# Shaping a minibinder against dihydroneopterin aldolase

Our target is 7,8-dihydroneopterin aldolase from Bacteroidia, an enzyme of folate biosynthesis. The site we are looking at brings together a short helix, neighbouring strands and a proline-containing loop. Every structure and binding effect here is computed, and none is measured.

Here is the target: MTTQIRLDKMKFYAYHGVMEQERNVGNHFTVDLTITAPLEAATRTDALEDTINYAEVFAVVKREMDIPSRLLEHVGGRILASLKASFPQITALEVKVSKMSPPFGGDVESAAVILRETYKA

And here is our starting minibinder, 65 residues long: GFFPKPEDLKYMEEFARRARKLIEKGKMDRETLELIIRSQAKMYKGSEDKALFRKHAEELLEMLQ

This is the structural model for those sequences.
């Protein structure tokens, strides 16, 4: 059995950006997260200790989003590292960090980075 | 939605406060402010939210005339 938890379109107001003005005034961001972990026991036990609590996952992501970075890659990397540290049972992670309507003159809905990690069992 | 969410109002007010401070320090030019305003405006969907944000945006742009 392969098991995944997804948190889709977690919304944040945050202060990431290369430009000083951007980091000072902030912008809207979204985070999409896919967690692969061995959660098969929870399908039988209905026990919270046998799964990963998505409220705790959100809290980890929020903590990292609340720390400004210049690059989306940097905050994405911190999210991956913090999630793996908090939930050692994770076997793979994918995070997408999106800056909404970035202020660079082009007409895009968002600019995003996607980071994928696989960990040894 | 129909009424601004408490968090949306908080961020809008904080944006205006922080942008004003940058303008007062001479760290915000008009072109950059217009890009940032356009970016921020796309996030507000309700008519009340849009009107409130437009008021902030107009006040900020007046400071850079």

The binder's first helix lies against target Y13, Y15, N24 and V25. A connecting loop meets target E20 and Q21, and the second helix runs from Q21 toward H28 and the stretch from M100 to D107. We compare each mutant with the current lead, beginning with this design.

## L35K/I36L

L35K/I36L in the binder is predicted to strengthen binding. Both positions are in the second helix, and both originally rest on target P103. K35 moves to target F104, while L36 keeps V25 and P103, gives up Q21 and adds F104. Binder T32 also reaches F104, though binder S39 stops packing against target S101.

Lysine's long carbon stem and leucine's branched tip can both cover an aromatic ring, so engaging F104 plausibly explains the gain. We cannot divide the credit, and both replacements enter the current lead.

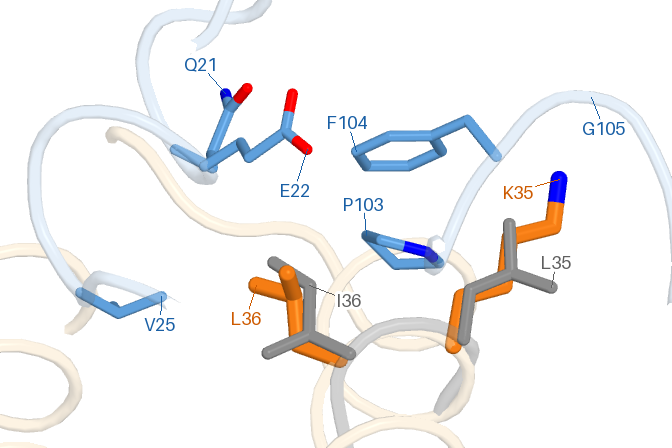
L35K/I36L near target Q21, V25, P103 and F104, with old side chains in gray, new ones in orange and target residues in blue. The close-ups each come from a single predicted structure, whose polar contacts are dashed; a bond that most other predictions lack is treated as absent in the text.

## Q40N

With Q40N, the predicted hold on the target is looser. Binder Q40, in the second helix, hydrogen-bonds to target Y13 and the backbone of G26. Asparagine offers the same amide on an arm one carbon shorter, and it only grazes these residues. Reach seems to matter here, and we keep glutamine.

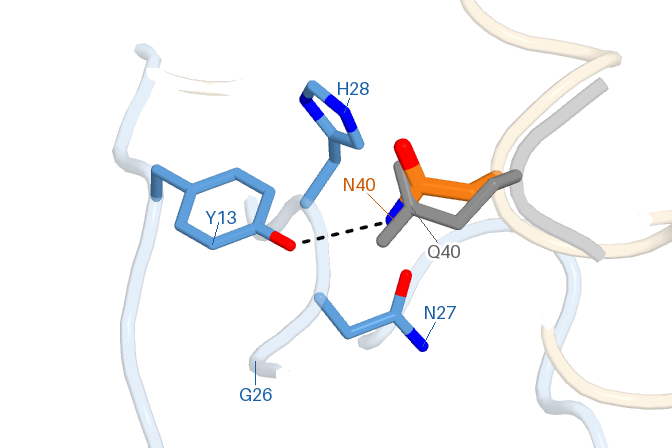
Q40N beside target Y13, G26, N27 and H28.

## M43Q

M43Q may leave the binder about as potent as the current lead, by prediction. At the end of the second helix, methionine lies against target H28 and M100. Glutamine keeps H28 but exchanges the M100 contact for a hydrogen bond to target S101. That looks like an even trade of nonpolar for polar contact, and methionine stays for now.

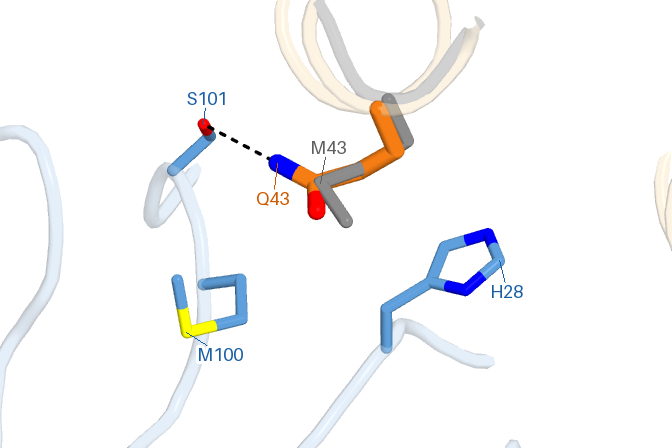
M43Q with target H28, M100 and S101.

## Y11W/S39L/K42M

Swap in Y11W/S39L/K42M and we expect a far weaker binder. In the current lead, first-helix Y11 rests on target Y13. On the second helix, S39 hydrogen-bonds to the backbone of target S101, and K42 forms a salt bridge with target D107.

Leucine and methionine cannot make those side-chain bonds, and tryptophan needs more room. The mutant has no reliable modelled placement, so these are only possible causes. We drop all three.

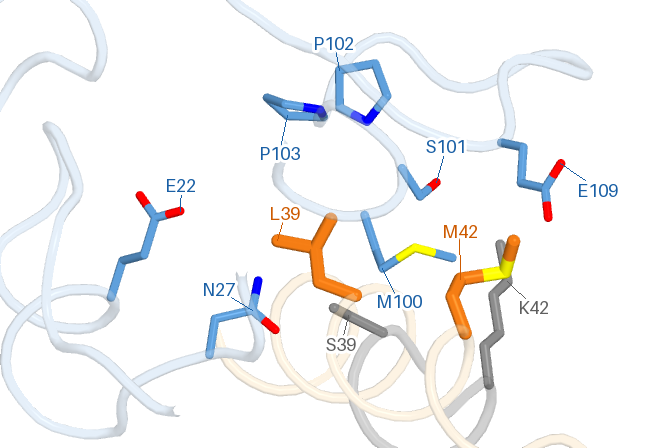
S39L/K42M near target M100, S101, P102 and P103.

## A19I/Q40T

A19I/Q40T weakens predicted binding sharply. Binder A19, in the first helix, just brushes target V25, and isoleucine might crowd that spot. Threonine, like asparagine, is probably too short for Q40's bonds to target Y13 and G26. The model cannot place this mutant with confidence, and we keep neither replacement.

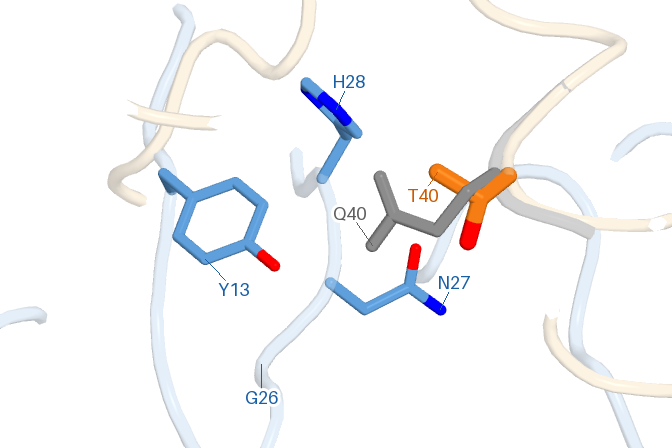
Q40T laid onto the earlier design's pose, with target Y13, G26, N27 and H28.

## E31K/I37L/M43Q

Now take E31K/I37L/M43Q, where the computed hold is tighter. Q43 again rests on target H28 and bonds to S101. Positions 31 and 37, in the binder's second helix, make no lasting target contact before or after.

Since M43Q alone made little difference, the gain presumably involves the other replacements, perhaps through charge balance or leucine's greater preference for helices. The contacts do not explain it. All three join the current lead.

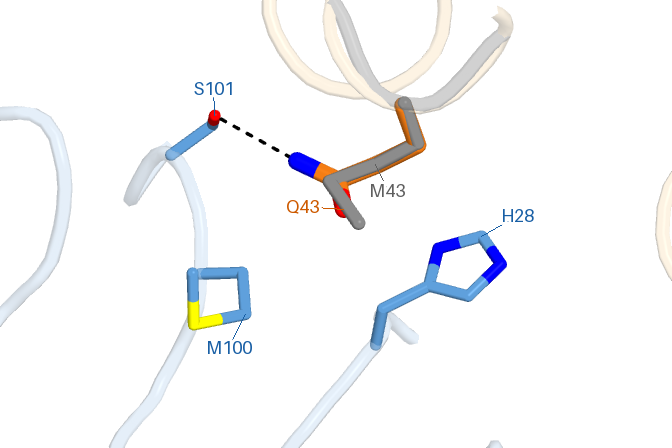
M43Q alongside target H28, M100 and S101.

## F15Y/L22M/Q43M

F15Y/L22M/Q43M is expected to render the binder much less potent. On the first helix, Y15 touches target V25 as phenylalanine did, and M22 adds target E20 to leucine's contacts with Q21 and N24. M43 trades the bond to target S101 for packing on M100. Meanwhile, binder T32 and L36 both lose target F104, and L36 picks up Q21.

Position 43 has already accepted either residue, so suspicion falls on the first-helix replacements, which may shift the binder away from F104. We carry none forward.

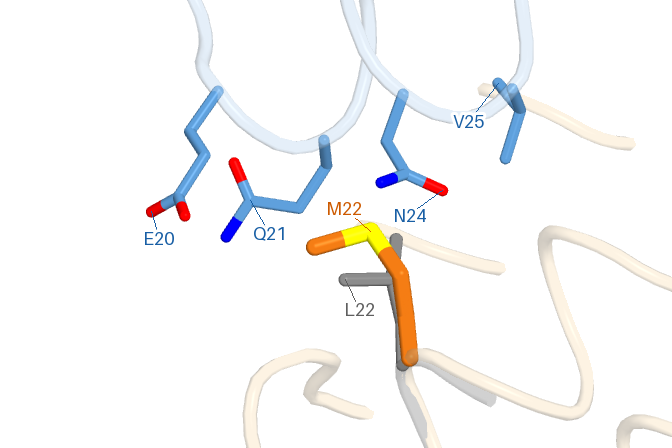
L22M with target E20, Q21, N24 and V25.

## F15M/M28A/K35W

Put in F15M/M28A/K35W and the modelled binder ends up far weaker. M15 still meets target V25, but alanine in the connecting loop hardly reaches target Q21, where methionine used to pack. W35 lies on target P103 and G105 instead of F104.

The changes spread. Binder R18 loses target V25, T32 loses F104, and the backbone hydrogen bond to Q21 passes from binder K27 to D29. Binder L36 gains target Q21 and E22. This rearrangement apparently fits less well, and the current lead stands.

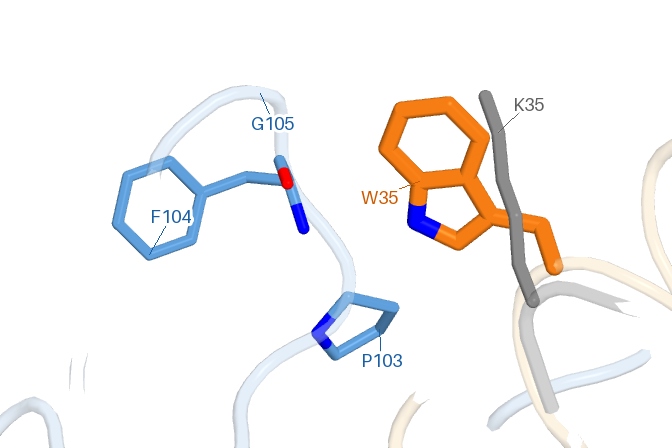
K35W next to target P103, F104 and G105.

## L22Y/S39E

L22Y/S39E greatly weakens binding in the prediction. Binder L22 fits against target Q21 and N24, where a tyrosine ring may be too bulky. Binder S39 sits against target P103 and bonds to the S101 backbone, a close approach that may not suit a longer, charged glutamate. No dependable arrangement emerges to test either idea, and we discard the pair.

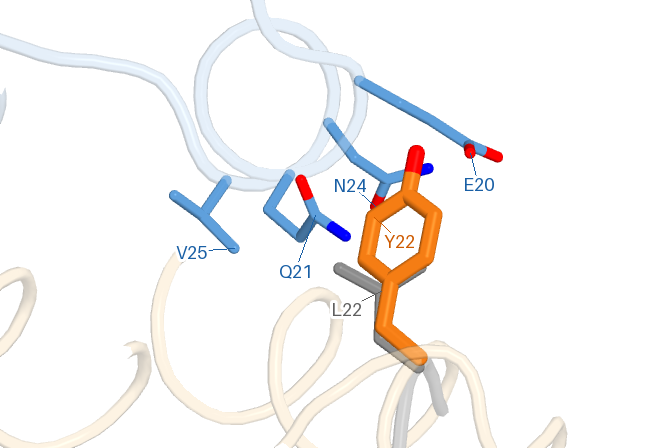
L22Y superimposed on the earlier design's pose, near target E20, Q21, N24 and V25.

## F15T/T32H

For F15T/T32H, the expected grip is much looser. Threonine at binder position 15 offers far less nonpolar surface to target V25 than phenylalanine does. Histidine at 32 brings a ring to where a compact threonine touches target Q21 and F104. Either could hurt, but the mutant's position on the target is unresolved. We retain F15 and T32.

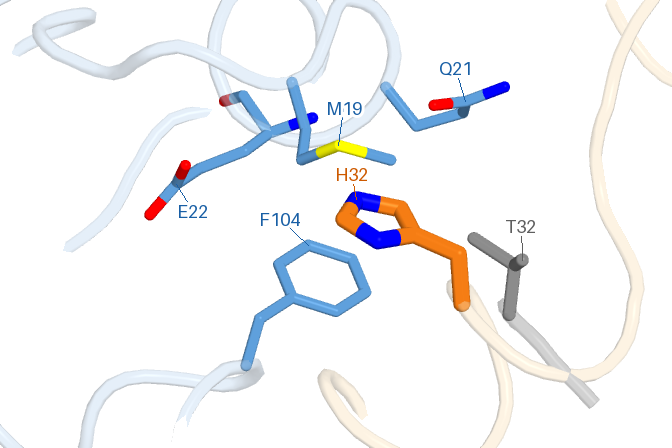
T32H laid onto the earlier design's pose, with target M19, Q21, E22 and F104.

## R18L

R18L may make the binder far less potent, according to the calculation. From the first helix, arginine stretches along target Y15, N24 and V25 and hydrogen-bonds to the N24 backbone. Leucine is shorter and has no side-chain donor, and the model finds no convincing way to seat it on the target.

Here the loss belongs to a single replacement, which suggests that arginine's length and polar tip anchor this helix. R18 stays.

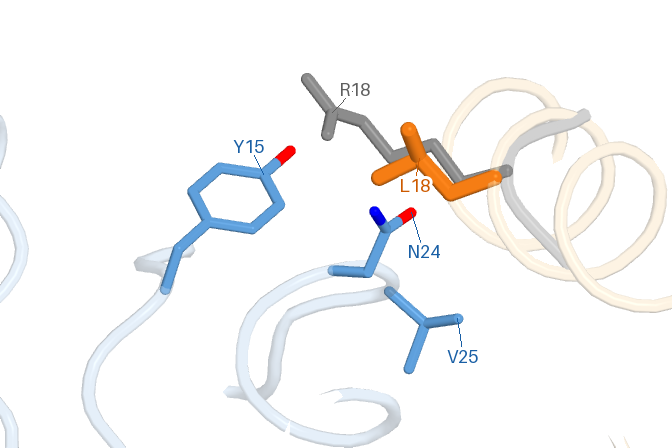
R18L superimposed on the earlier design's pose, beside target Y15, N24 and V25.

## F15Y/K27M/Q40Y

Bring in F15Y/K27M/Q40Y and we predict a much weaker binder. Methionine in the connecting loop cannot keep K27's salt bridge with target E20. Tyrosine at 40 replaces the amide that links target Y13 and G26, and tyrosine at 15 adds a hydroxyl near nonpolar target V25. With no trustworthy binding geometry, we cannot apportion the loss, and we leave all three behind.

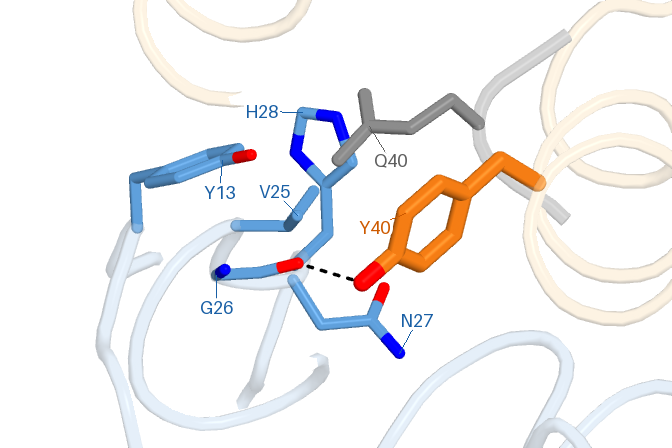
Q40Y among target Y13, V25, G26, N27 and H28.

## P6E

P6E strengthens predicted binding by a wide margin. Position 6, at the start of the binder's first helix, has no persistent target contact as either residue. The difference appears at binder F2, which now packs against target K11 and H28 and makes a backbone hydrogen bond to K11.

Proline restricts the backbone, so replacing it may let the N-terminal tail settle onto the target's strands. Glutamate also suits the beginning of a helix. This mutant becomes the current lead.

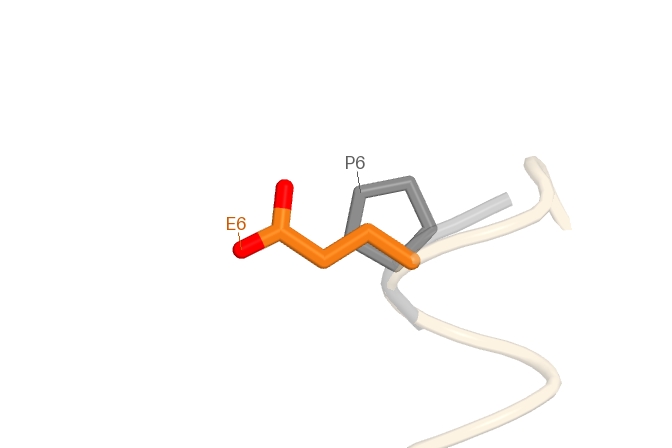
P6E, with no target residue close enough to be drawn.

## L22K/Q40M

With L22K/Q40M, the computed hold is far looser. Lysine puts a charge where binder L22 packs on target Q21 and N24. Methionine roughly matches Q40's length but lacks the amide that bonds to target Y13 and G26, so reach alone may not suffice. The docking is too uncertain to separate these effects, and neither replacement is kept.

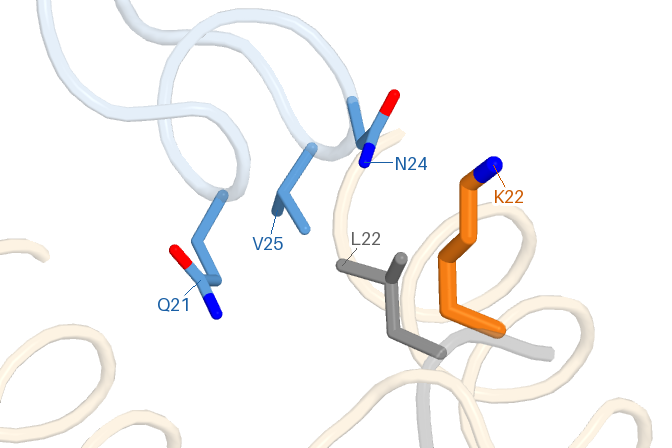
L22K near target Q21, N24 and V25.

## K35E/L36D/Y44E

K35E/L36D/Y44E is predicted to leave the binder much less potent. Binder K35 covers target F104, and L36 lies against V25, P103 and F104. Y44, just past the second helix, only skims target H28.

Carboxylates are costly to bury against nonpolar surface, which makes L36D a natural suspect. That remains an inference, since three residues change and no credible complex is modelled. We keep the current lead.

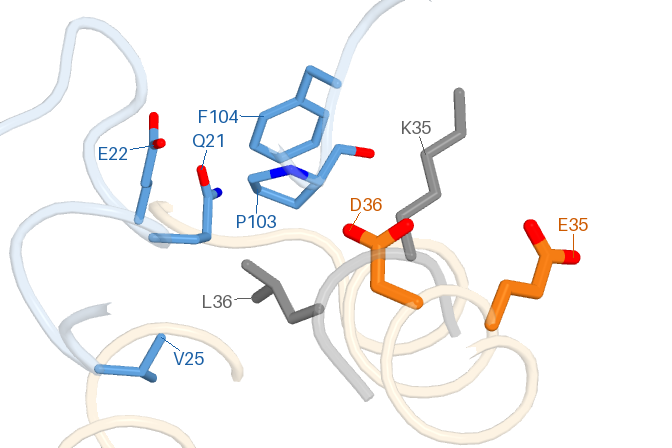
K35E/L36D laid onto the earlier design's pose, with target Q21, E22, V25, P103 and F104.

## R38K/Q43M

Swap in R38K/Q43M and the binder is expected to bind much like the current lead. Position 38, in the second helix, stays positive and makes no regular target contact. M43 keeps target H28 and regains M100 in place of glutamine's bond to S101, while binder S39 adds a backbone hydrogen bond to S101. The trade again looks even, and we retain R38 and Q43.

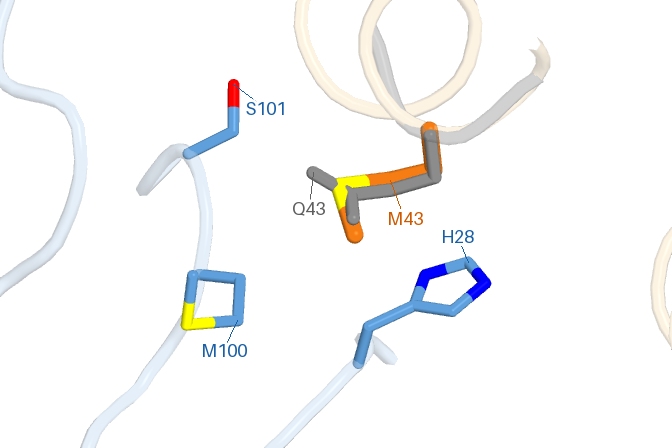
Q43M with target H28, M100 and S101.

## What this target wants from a binder

The best design overall carries P6E/E31K/L35K/I36L/I37L/M43Q. Its predicted binding is far stronger than the starting design's, and its interface is modelled with confidence.

Here is its sequence: GFFPKEEDLKYMEEFARRARKLIEKGKMDRKTLEKLLRSQAKQYKGSEDKALFRKHAEELLEMLQ

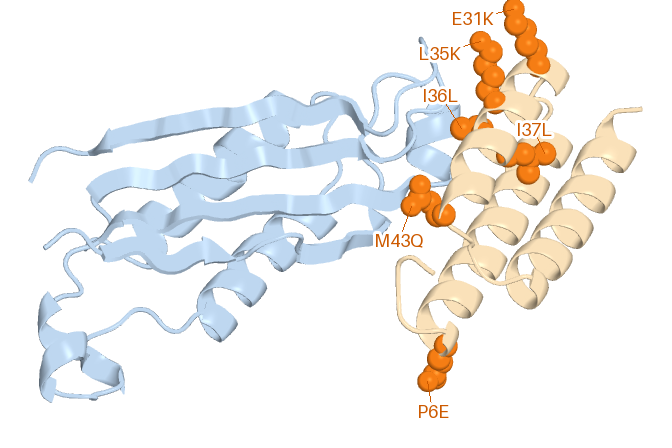
The whole final complex, with the target in pale blue, the binder in pale orange and side chains that differ from the start as orange spheres.

The predictions favor a binder with a long hydrogen-bond donor at 18 to reach the target's N24 backbone, and a full-length amide at 40 to link target Y13 and G26. R18 and Q40 have the clearest support, because each was replaced on its own. The predictions also favor glutamate over proline at 6, with binder F2 and F3 laying their rings on the strands around target K11 and H28.

The target's V25, P103 and F104 appear to want hydrocarbon, supplied by binder F15, T32, L36 and the stem of K35. Evidence from combined replacements also supports aromatic Y11, nonpolar L22 and M28, a small hydroxyl at 39, and lysines at 27 and 42 facing target E20 and D107. Position 43 accepts methionine or glutamine.

What the predictions suggest we avoid is shortening the polar anchors, crowding positions 22, 32 and 39, and setting acidic side chains against the nonpolar patch around target F104.